The target is an Rrf2 family transcriptional regulator from Bacteria candidate phyla, or possibly one domain of it: MFLTRRSDYGLQAVFALARSSGFVSAKQIAQERNLPAAFVKKLLQKLCRAGLVKASVGKQGGYRLARAPEKISIRELLQALEGDLAPVSCLARDHRCDLADGCTTQHIWAQIDHKIQEALESISLKDIL

The starting design is a 75-residue minibinder: TREEEKMSDFDAALTKVSRKLKKFKKELDALIEKVEDSEDPEGVDKKKKFVDIYKKQFDKLRNLLRRVKRKRDEA

In silico complex, binder last:
């Protein structure tokens, strides 16, 4: 699992959406949170593709949450923003290939990855609002 | 009393997330201990590297959630 600025800025953007009753533009979110506007827009588009955010076009367009905060887990948000959350899952080979070598601890590393996913799933956006 | 009620709501939310993170930390440490105790023919350096990766990622997750919480409190 590799958490980056995409997660930090993406969660700040989602937090801004959760506090609004309507659509909020990427530019407005970027100004309120002091974030790079183009980067915020890119992150919101990732969230739209994952079904977590809805977009509306036009002059009064912008973004809003697609679901209530209690229906959105932190796992969903981070996966949409970062992609693969399990750097040692062996689904997309590690360049060092440590888990792909079939070591005796691969089962335990898989349990660690699964536990991380469970923990992230147990925390909703509402829990951090 | 409205301000007291508002602070109580914040404390409850923070306690819930903190409790979940604490439980997650305990379970992660138990699994890491199993890795450290295992007889892995690939040796100590490989196990130590992976243990460090997961400990660092847990710290990043904790700090991320604390940062989001701090930003919420500022609003």
């Amino acid at each position: 699992m590799f958490l980056t600025r995409r997660s930090d800025y993406g969660l700040q953007a989602v937090f801004a959406l959760a506090r609004s009753s309507g659509f909020v533009s990427a530019k407005q979110i970027a100004q309120e949170r002091n974030l790079p506007a183009a980067f915020v827009k890119k992150l919101l588009q990732k969230l739209c593709r994952a079904g977590l955010v809805k977009a509306s076009v036009g002059k009064q367009g912008g973004y809003r949450l697609a679901r209530a905060p209690e229906k959105i887990s932190i796992r969903e948000l981070l996966q949409a923003l970062e992609g693969d959350l399990a750097p040692v899952s062996c689904l997309a080979r590690d360049h060092r290939c440590d888990l792909a070598d079939g070591c005796t601890t691969q089962h335990i590393w898989a349990q660690i990855d699964h536990k991380i996913q469970e923990a992230l799933e147990s925390i909703s956006l509402k829990d951090i609002l | 009393t409205r301000e007291e009620e508002k602070m109580s709501d914040f404390d409850a939310a923070l306690t819930k997330v903190s409790r979940k993170l604490k439980k997650f930390k305990k379970e992660l440490d138990a699994l890491i201990e199993k890795v450290e105790d295992s007889e892995d023919p690939e040796g100590v350096d490989k196990k130590k590297k992976f243990v460090d990766i997961y400990k660092k990622q847990f710290d990043k997750l904790r700090n991320l959630l604390r940062r989001v919480k701090r930003k919420r409190d500022e609003a």

The binder's second and third helices lie along a largely hydrophobic surface of the target, which includes Ile108, Trp109, Ile112 and Ile116, the N-terminal Met1 and Leu3, and Leu11 and Phe15. Charged target residues such as Asp8, Arg19 and Asp127 border it. All structures and binding effects here are computed, not measured, and may be mistaken. Each trial makes substitutions in the parent, the best binder so far, and is compared with it.

How would alanine 13 to glutamate, with leucine 65 to arginine, change the interaction with the target? It is predicted to weaken it. In the parent, Ala13 grazes the target's Asp127, and Leu65 its Ile123 and Ile128. The variant cannot be placed reliably, but an acid beside an acid and a charge beside hydrocarbon are both plausible liabilities.

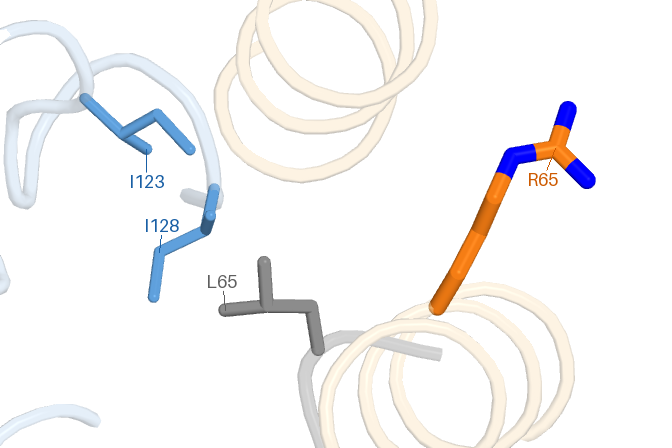
Leucine 65 to arginine, overlaid on the parent's pose near the target's Ile123 and Ile128, with the old side chain gray, the new one orange and target residues blue. Each close-up shows one of several predicted models, with close polar atoms joined by dashes; the text goes by what most predictions agree on, which may be fewer bonds.

Does phenylalanine 24 to leucine, with aspartate 40 to serine, hurt binding? No, it helps greatly in the prediction, and this becomes the parent. Leu24, on the second helix, keeps the ring's contacts with the target's Lys115, Ile116 and Ala119, while Ser40, in the loop, gives up a hydrogen bond to its Thr105. Leucine may fit more comfortably, but the contacts do not explain so large a gain.

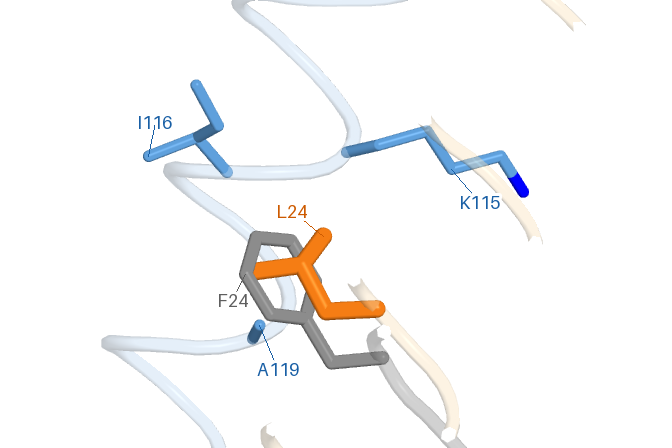
Phenylalanine 24 to leucine, beside the target's Lys115, Ile116 and Ala119.

Assume lysine 16 and valine 17 both become glutamate. Is binding predicted to drop? Yes, it is, and the parent stays. Lys16 forms a salt bridge with the target's Asp127, and Val17 rests against that same residue. Both contacts vanish, although Glu17 still touches the target's Ile123. The two new acids are probably repelled by the aspartate.

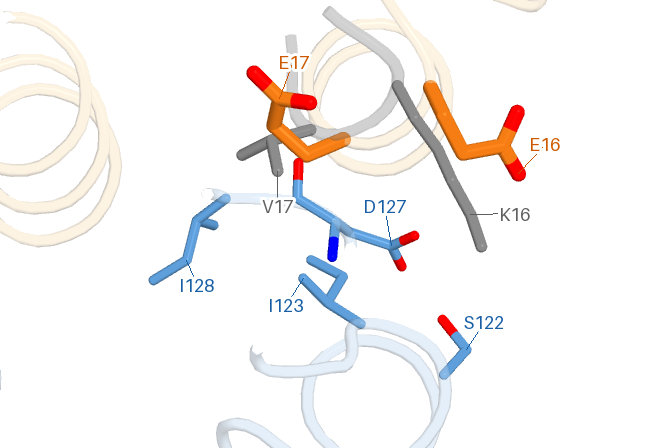
Lysine 16 and valine 17 to glutamate, near the target's Ile123 and Asp127.

Is binding impaired when lysine 47 and valine 68 both become methionine? Not at all; predicted binding is enhanced, and both are carried forward. On the third helix, Lys47 only brushes the target's Trp109, whereas Met47 lies against Thr105, Ile108 and Trp109. Met68 extends valine's contact with the target's Leu11 to Gln12 and Phe15. The binder shifts, and these long, flexible, nonpolar chains appear to cover both patches better.

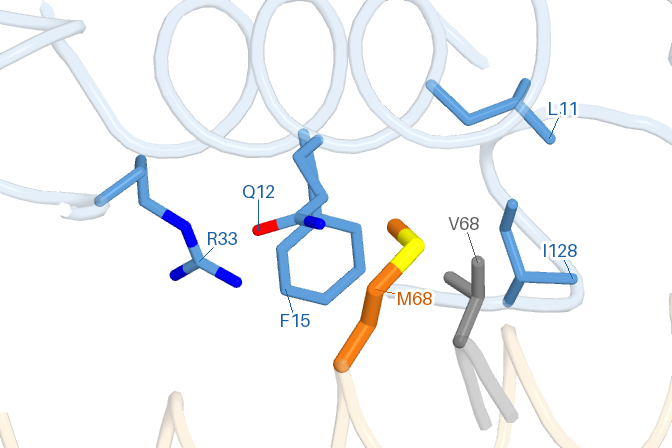
Valine 68 to methionine, beside the target's Leu11, Gln12 and Phe15.

In the model, does glutamate 27 to valine, with lysine 60 to serine, tighten or loosen the complex? It loosens it severely. The parent's Glu27 sits at the edge of the target's Lys115, and Lys60 leans on its Leu3. Valine lacks the complementary charge and serine the reach, but with no dependable pose these remain guesses.

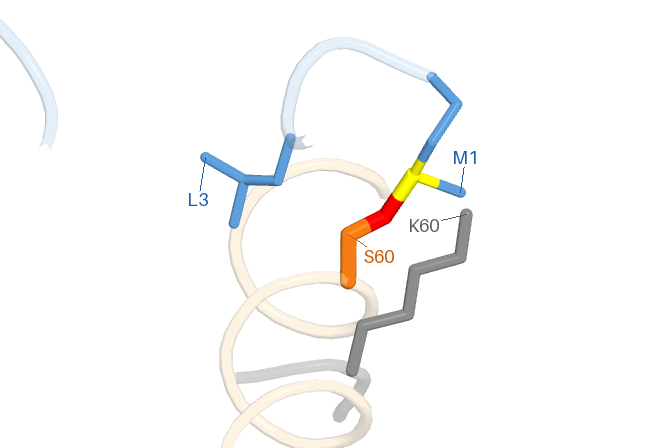
Lysine 60 to serine, near the target's Met1 and Leu3.

Does leucine 28 to alanine, with arginine 72 to glutamine, bring about stronger binding than the parent's? No, predicted binding weakens sharply. Leu28 spans the target's Ile112 and Ile116; alanine reaches only Ile112, and the binder shifts. Gln72 removes a positive charge from beside the target's Arg19 and picks up Phe15. That looks helpful, so suspicion falls on the lost hydrophobic packing.

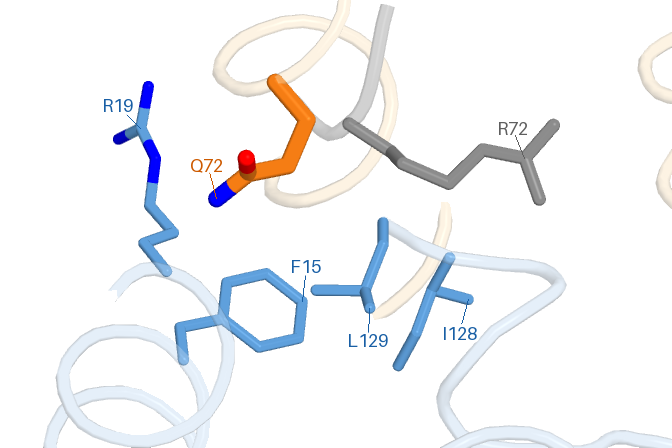
Arginine 72 to glutamine, with the parent overlaid on the new pose, near the target's Phe15 and Arg19.

What would valine 35 to alanine, with glutamine 57 to phenylalanine, do to the interaction? It would weaken it, by the model's estimate. Ala35 still meets the target's Ile108. Phe57 reaches the target's Leu3 and Leu78, but cannot make glutamine's hydrogen bond to the Leu3 backbone. The added nonpolar contact may not repay that loss.

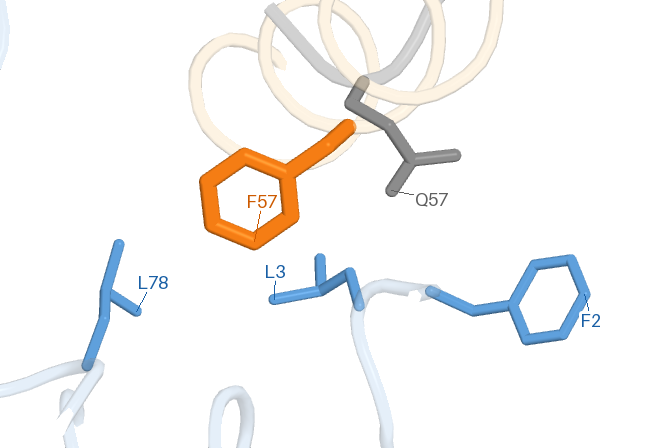
Glutamine 57 to phenylalanine, among the target's Phe2, Leu3 and Leu78.

Does leucine 24 to lysine, with phenylalanine 50 to alanine, hurt binding? Yes, it is predicted to hurt badly. Lys24 finds a salt bridge with the target's Glu118 but leaves Lys115 and Ile116. Ala50 still touches the target's Trp109, with far less surface to offer. Both substitutions withdraw hydrophobic bulk, which an exposed salt bridge apparently cannot replace.

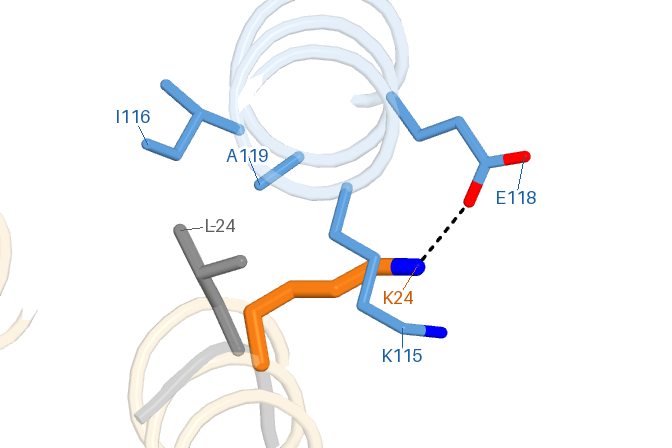
Leucine 24 to lysine, near the target's Lys115, Ile116, Glu118 and Ala119.

Suppose we change glutamate 39 to methionine and phenylalanine 58 to tyrosine. Is binding predicted to drop? Yes, steeply. In the loop, Glu39 skims the target's Thr104 and Thr105, whereas Met39 settles on Ile108. Tyr58 largely loses phenylalanine's contact with the target's Ile116. These modest changes do not readily account for the size of the drop.

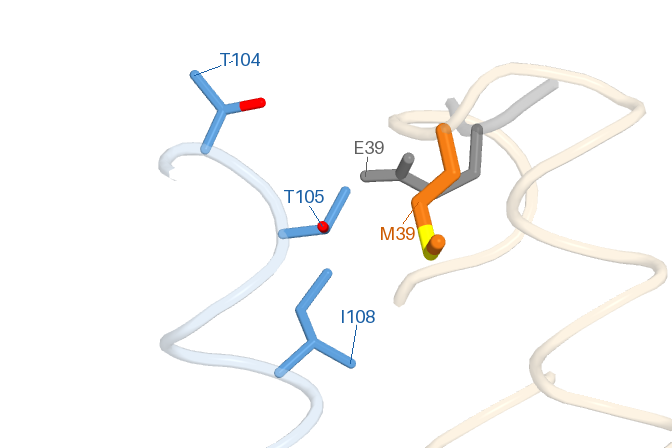
Glutamate 39 to methionine, near the target's Thr104, Thr105 and Ile108.

Is binding impaired by leucine 28 to tyrosine, with lysine 46 to glutamate? Yes, heavily in the prediction, which yields no trustworthy pose. The parent's Lys46 is only marginally in contact with the target's Trp109, but Leu28 sits squarely on Ile112 and Ile116. A bulky ring may not fit there. With the earlier alanine result, this suggests a preference for leucine's size, though neither trial isolates it.

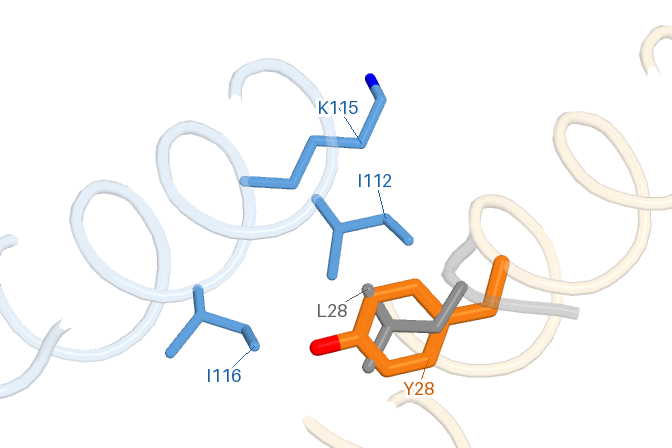
Leucine 28 to tyrosine, near the target's Ile112, Lys115 and Ile116.

Does tyrosine 54 to glutamate, with lysine 69 to arginine, tighten or loosen the modelled complex? It tightens it, giving a new parent. Glu54 keeps tyrosine's contact with the target's Ile116 and adds a hydrogen bond to the Met1 backbone. Arg69 turns lysine's glancing contact with the target's Leu129 into a hydrogen bond to its backbone. The pair seems to secure both ends of the target sequence, though the credit cannot be divided.

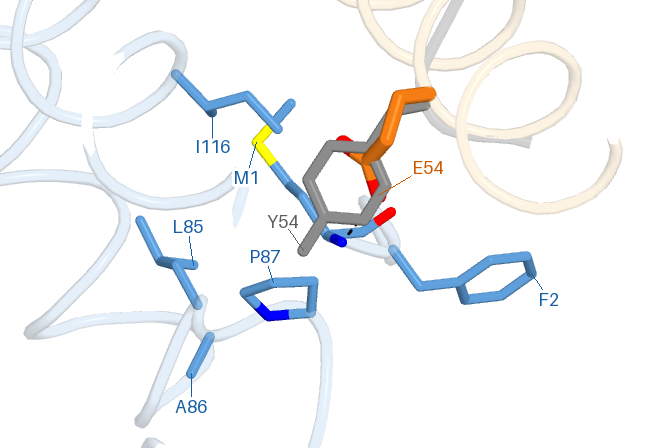
Tyrosine 54 to glutamate, near the target's Met1, Pro87 and Ile116.

Does threonine 15 to arginine, with glutamine 57 to phenylalanine, produce stronger binding than this parent's? No, predicted binding weakens. Neither residue at position 15 engages the target consistently. Phe57 nestles among the target's Met1, Phe2, Leu3 and Leu78, but the Leu3 backbone loses its hydrogen bonds from both Gln57 and the binder's Lys60. That makes position 57 the likelier cause.

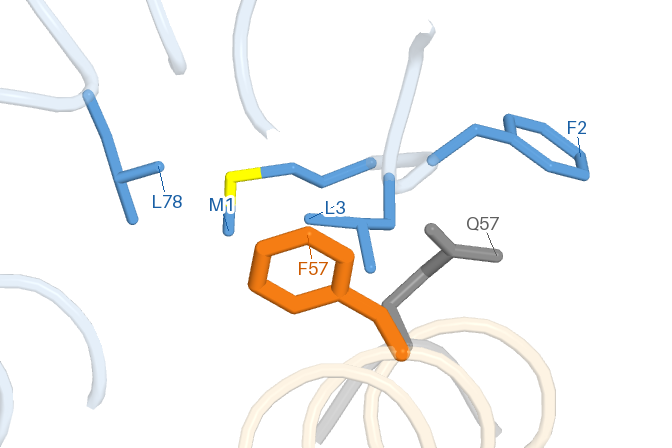
Glutamine 57 to phenylalanine, among the target's Met1, Phe2, Leu3 and Leu78.

How would glutamine 57 to phenylalanine affect the interaction if paired with lysine 71 to histidine? The pair is predicted to weaken it. The same bonds to the target's Leu3 disappear, and the shorter His71 loses lysine's hydrogen bonds to the target's Gln12 and Arg33 backbone. Phe57 has now fared worse with three different partners, suggesting that this position needs a polar group.

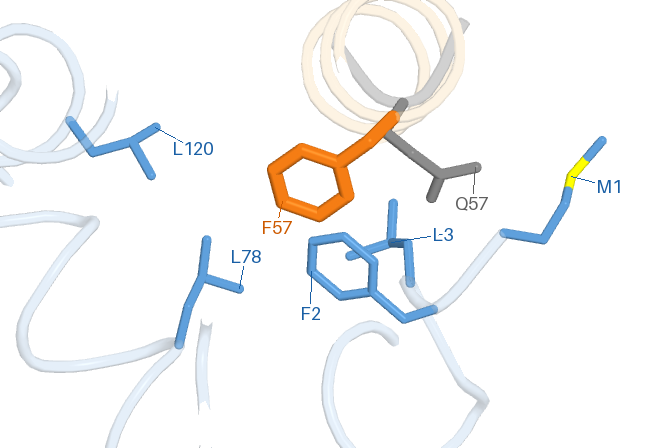
Glutamine 57 to phenylalanine, near the target's Phe2, Leu3, Leu78 and Leu120.

Does changing both phenylalanine 50 and leucine 64 to tyrosine hurt binding? No, predicted binding is essentially unchanged, and the parent stays. Tyr50 keeps the target's Trp109 and Ile112 but loses Pro87 and Ile116. Tyr64 spreads from the target's Asp8 onto Thr4 and Ser7, polar neighbours that should suit it. The gains and losses may cancel.

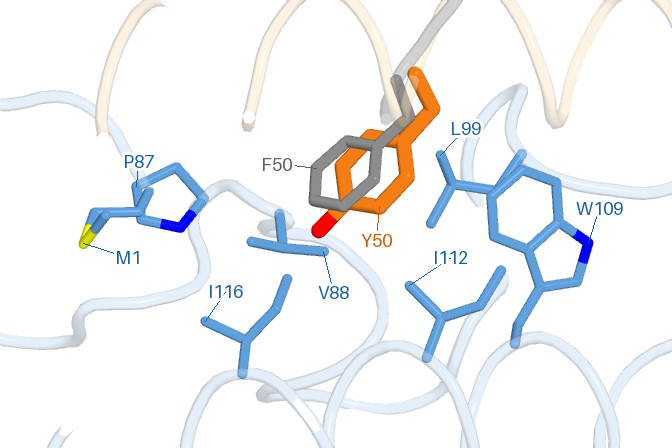
Phenylalanine 50 to tyrosine, near the target's Pro87, Trp109, Ile112 and Ile116.

Assume valine 17 and methionine 68 both become isoleucine. Is binding predicted to drop? No, it is predicted to stay level, so neither is adopted. Ile17 still meets the target's Ile123, and Ile68 still covers Leu11, Gln12 and Phe15. Nonpolar character seems to matter more here than exact shape. The binder's Lys16 also loses its salt bridge to Asp127, so that bridge may be dispensable.

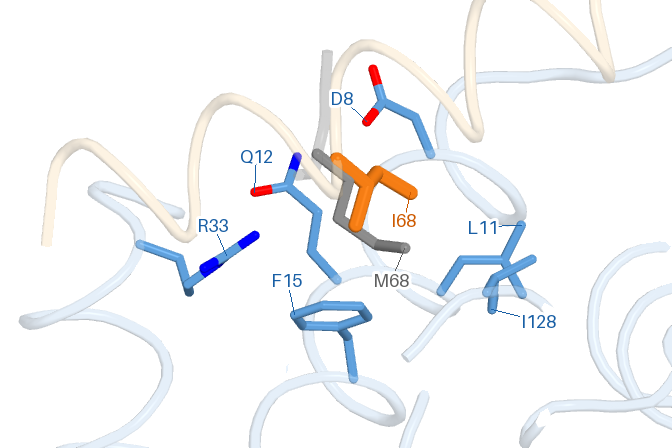
Methionine 68 to isoleucine, beside the target's Leu11, Gln12 and Phe15.

Is binding impaired by lysine 16 to arginine, with leucine 61 to asparagine? Yes, the predicted loss is large, and no reliable pose emerges. Arginine preserves the positive charge facing the target's Asp127. Asparagine, however, puts a polar amide where Leu61 rests on the target's Leu3, making it the more plausible culprit.

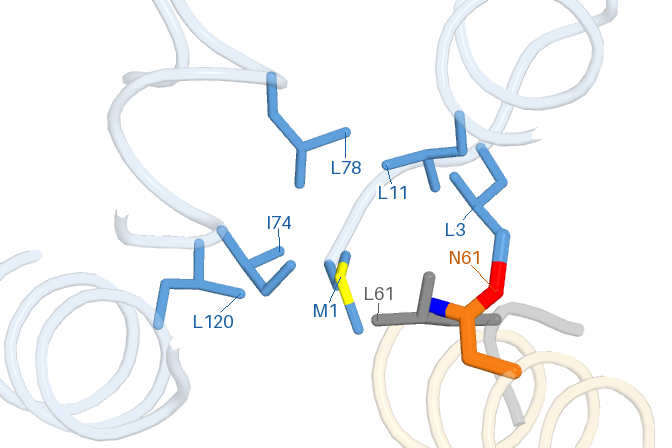
Leucine 61 to asparagine, near the target's Leu3, Ile74, Leu78 and Leu120.

In the model, does phenylalanine 50 to glutamine, with phenylalanine 58 to tyrosine, tighten or loosen the complex? Neither; it holds about as well, and the parent stays. Gln50 leaves the target's Ile112 and Ile116 but keeps Trp109 and hydrogen-bonds to the Pro87 backbone, perhaps in compensation. Tyr58 retains the target's Met1 while losing Ile116. Tyrosine is tolerable in this setting, so its earlier poor showing may reflect its partner or its parent.

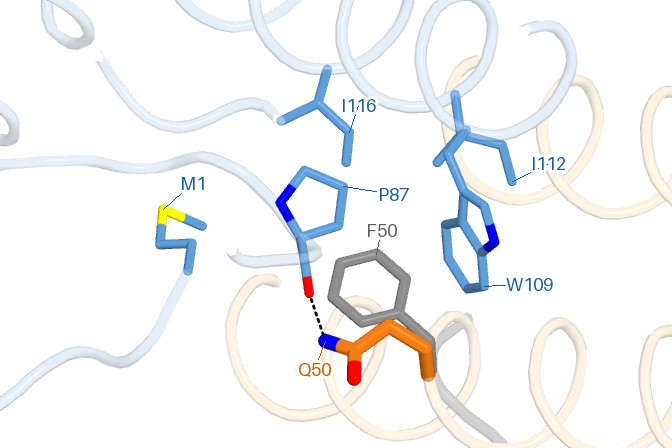
Phenylalanine 50 to glutamine, near the target's Pro87, Trp109 and Ile112.

Does glutamine 57 to aspartate, with phenylalanine 58 to lysine, bring about stronger binding? No, predicted binding is much weaker. Asp57 keeps a hydrogen bond to the target's Leu3 backbone, but Lys58 abandons Met1 and Ile116. The binder shifts, and its Glu54 loses the bond to Met1. Charge in place of an aromatic ring probably disrupts this hydrophobic patch, though the aspartate may contribute.

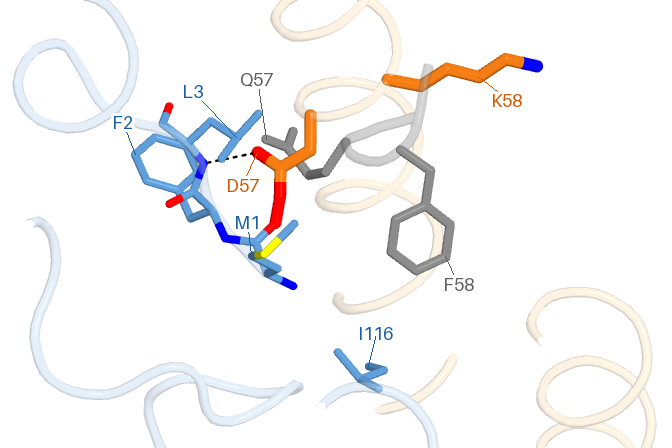
Glutamine 57 to aspartate and phenylalanine 58 to lysine, near the target's Met1, Leu3 and Ile116.

The best design overall carries Leu24, Ser40, Met47, Glu54, Met68 and Arg69, and is predicted to bind far better than the start, with a confidently modelled interface: TREEEKMSDFDAALTKVSRKLKKLKKELDALIEKVEDSESPEGVDKMKKFVDIEKKQFDKLRNLLRRMRRKRDEA

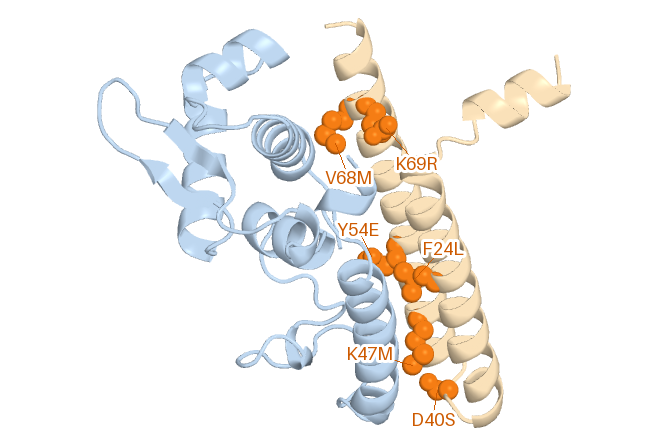
The final complex, with the target pale blue, the binder pale orange and the side chains that differ from the start as orange spheres.

So what does this target want? With the caution that every substitution came paired, the predictions favor a hydrophobic core: leucine at binder positions 24 and 28 and methionine at 47 along the target's Ile108 to Ala119, an aromatic ring at 58 by Met1, leucine at 61 on Leu3, and methionine or isoleucine at 68 over Leu11 and Phe15. Position 50 appears more forgiving, accepting phenylalanine, tyrosine or glutamine against Trp109.

Around that core, they favor side chains that hydrogen-bond to the target's backbone: Glu54 to Met1, Gln57 and Lys60 to Leu3, Arg69 to Leu129 and Lys71 to Arg33. They weigh against acids facing the target's Asp127, charged or small polar residues at binder positions 24, 58 and 61, a much smaller or larger residue at 28, and trading the hydrogen bond at 57 for extra nonpolar contact.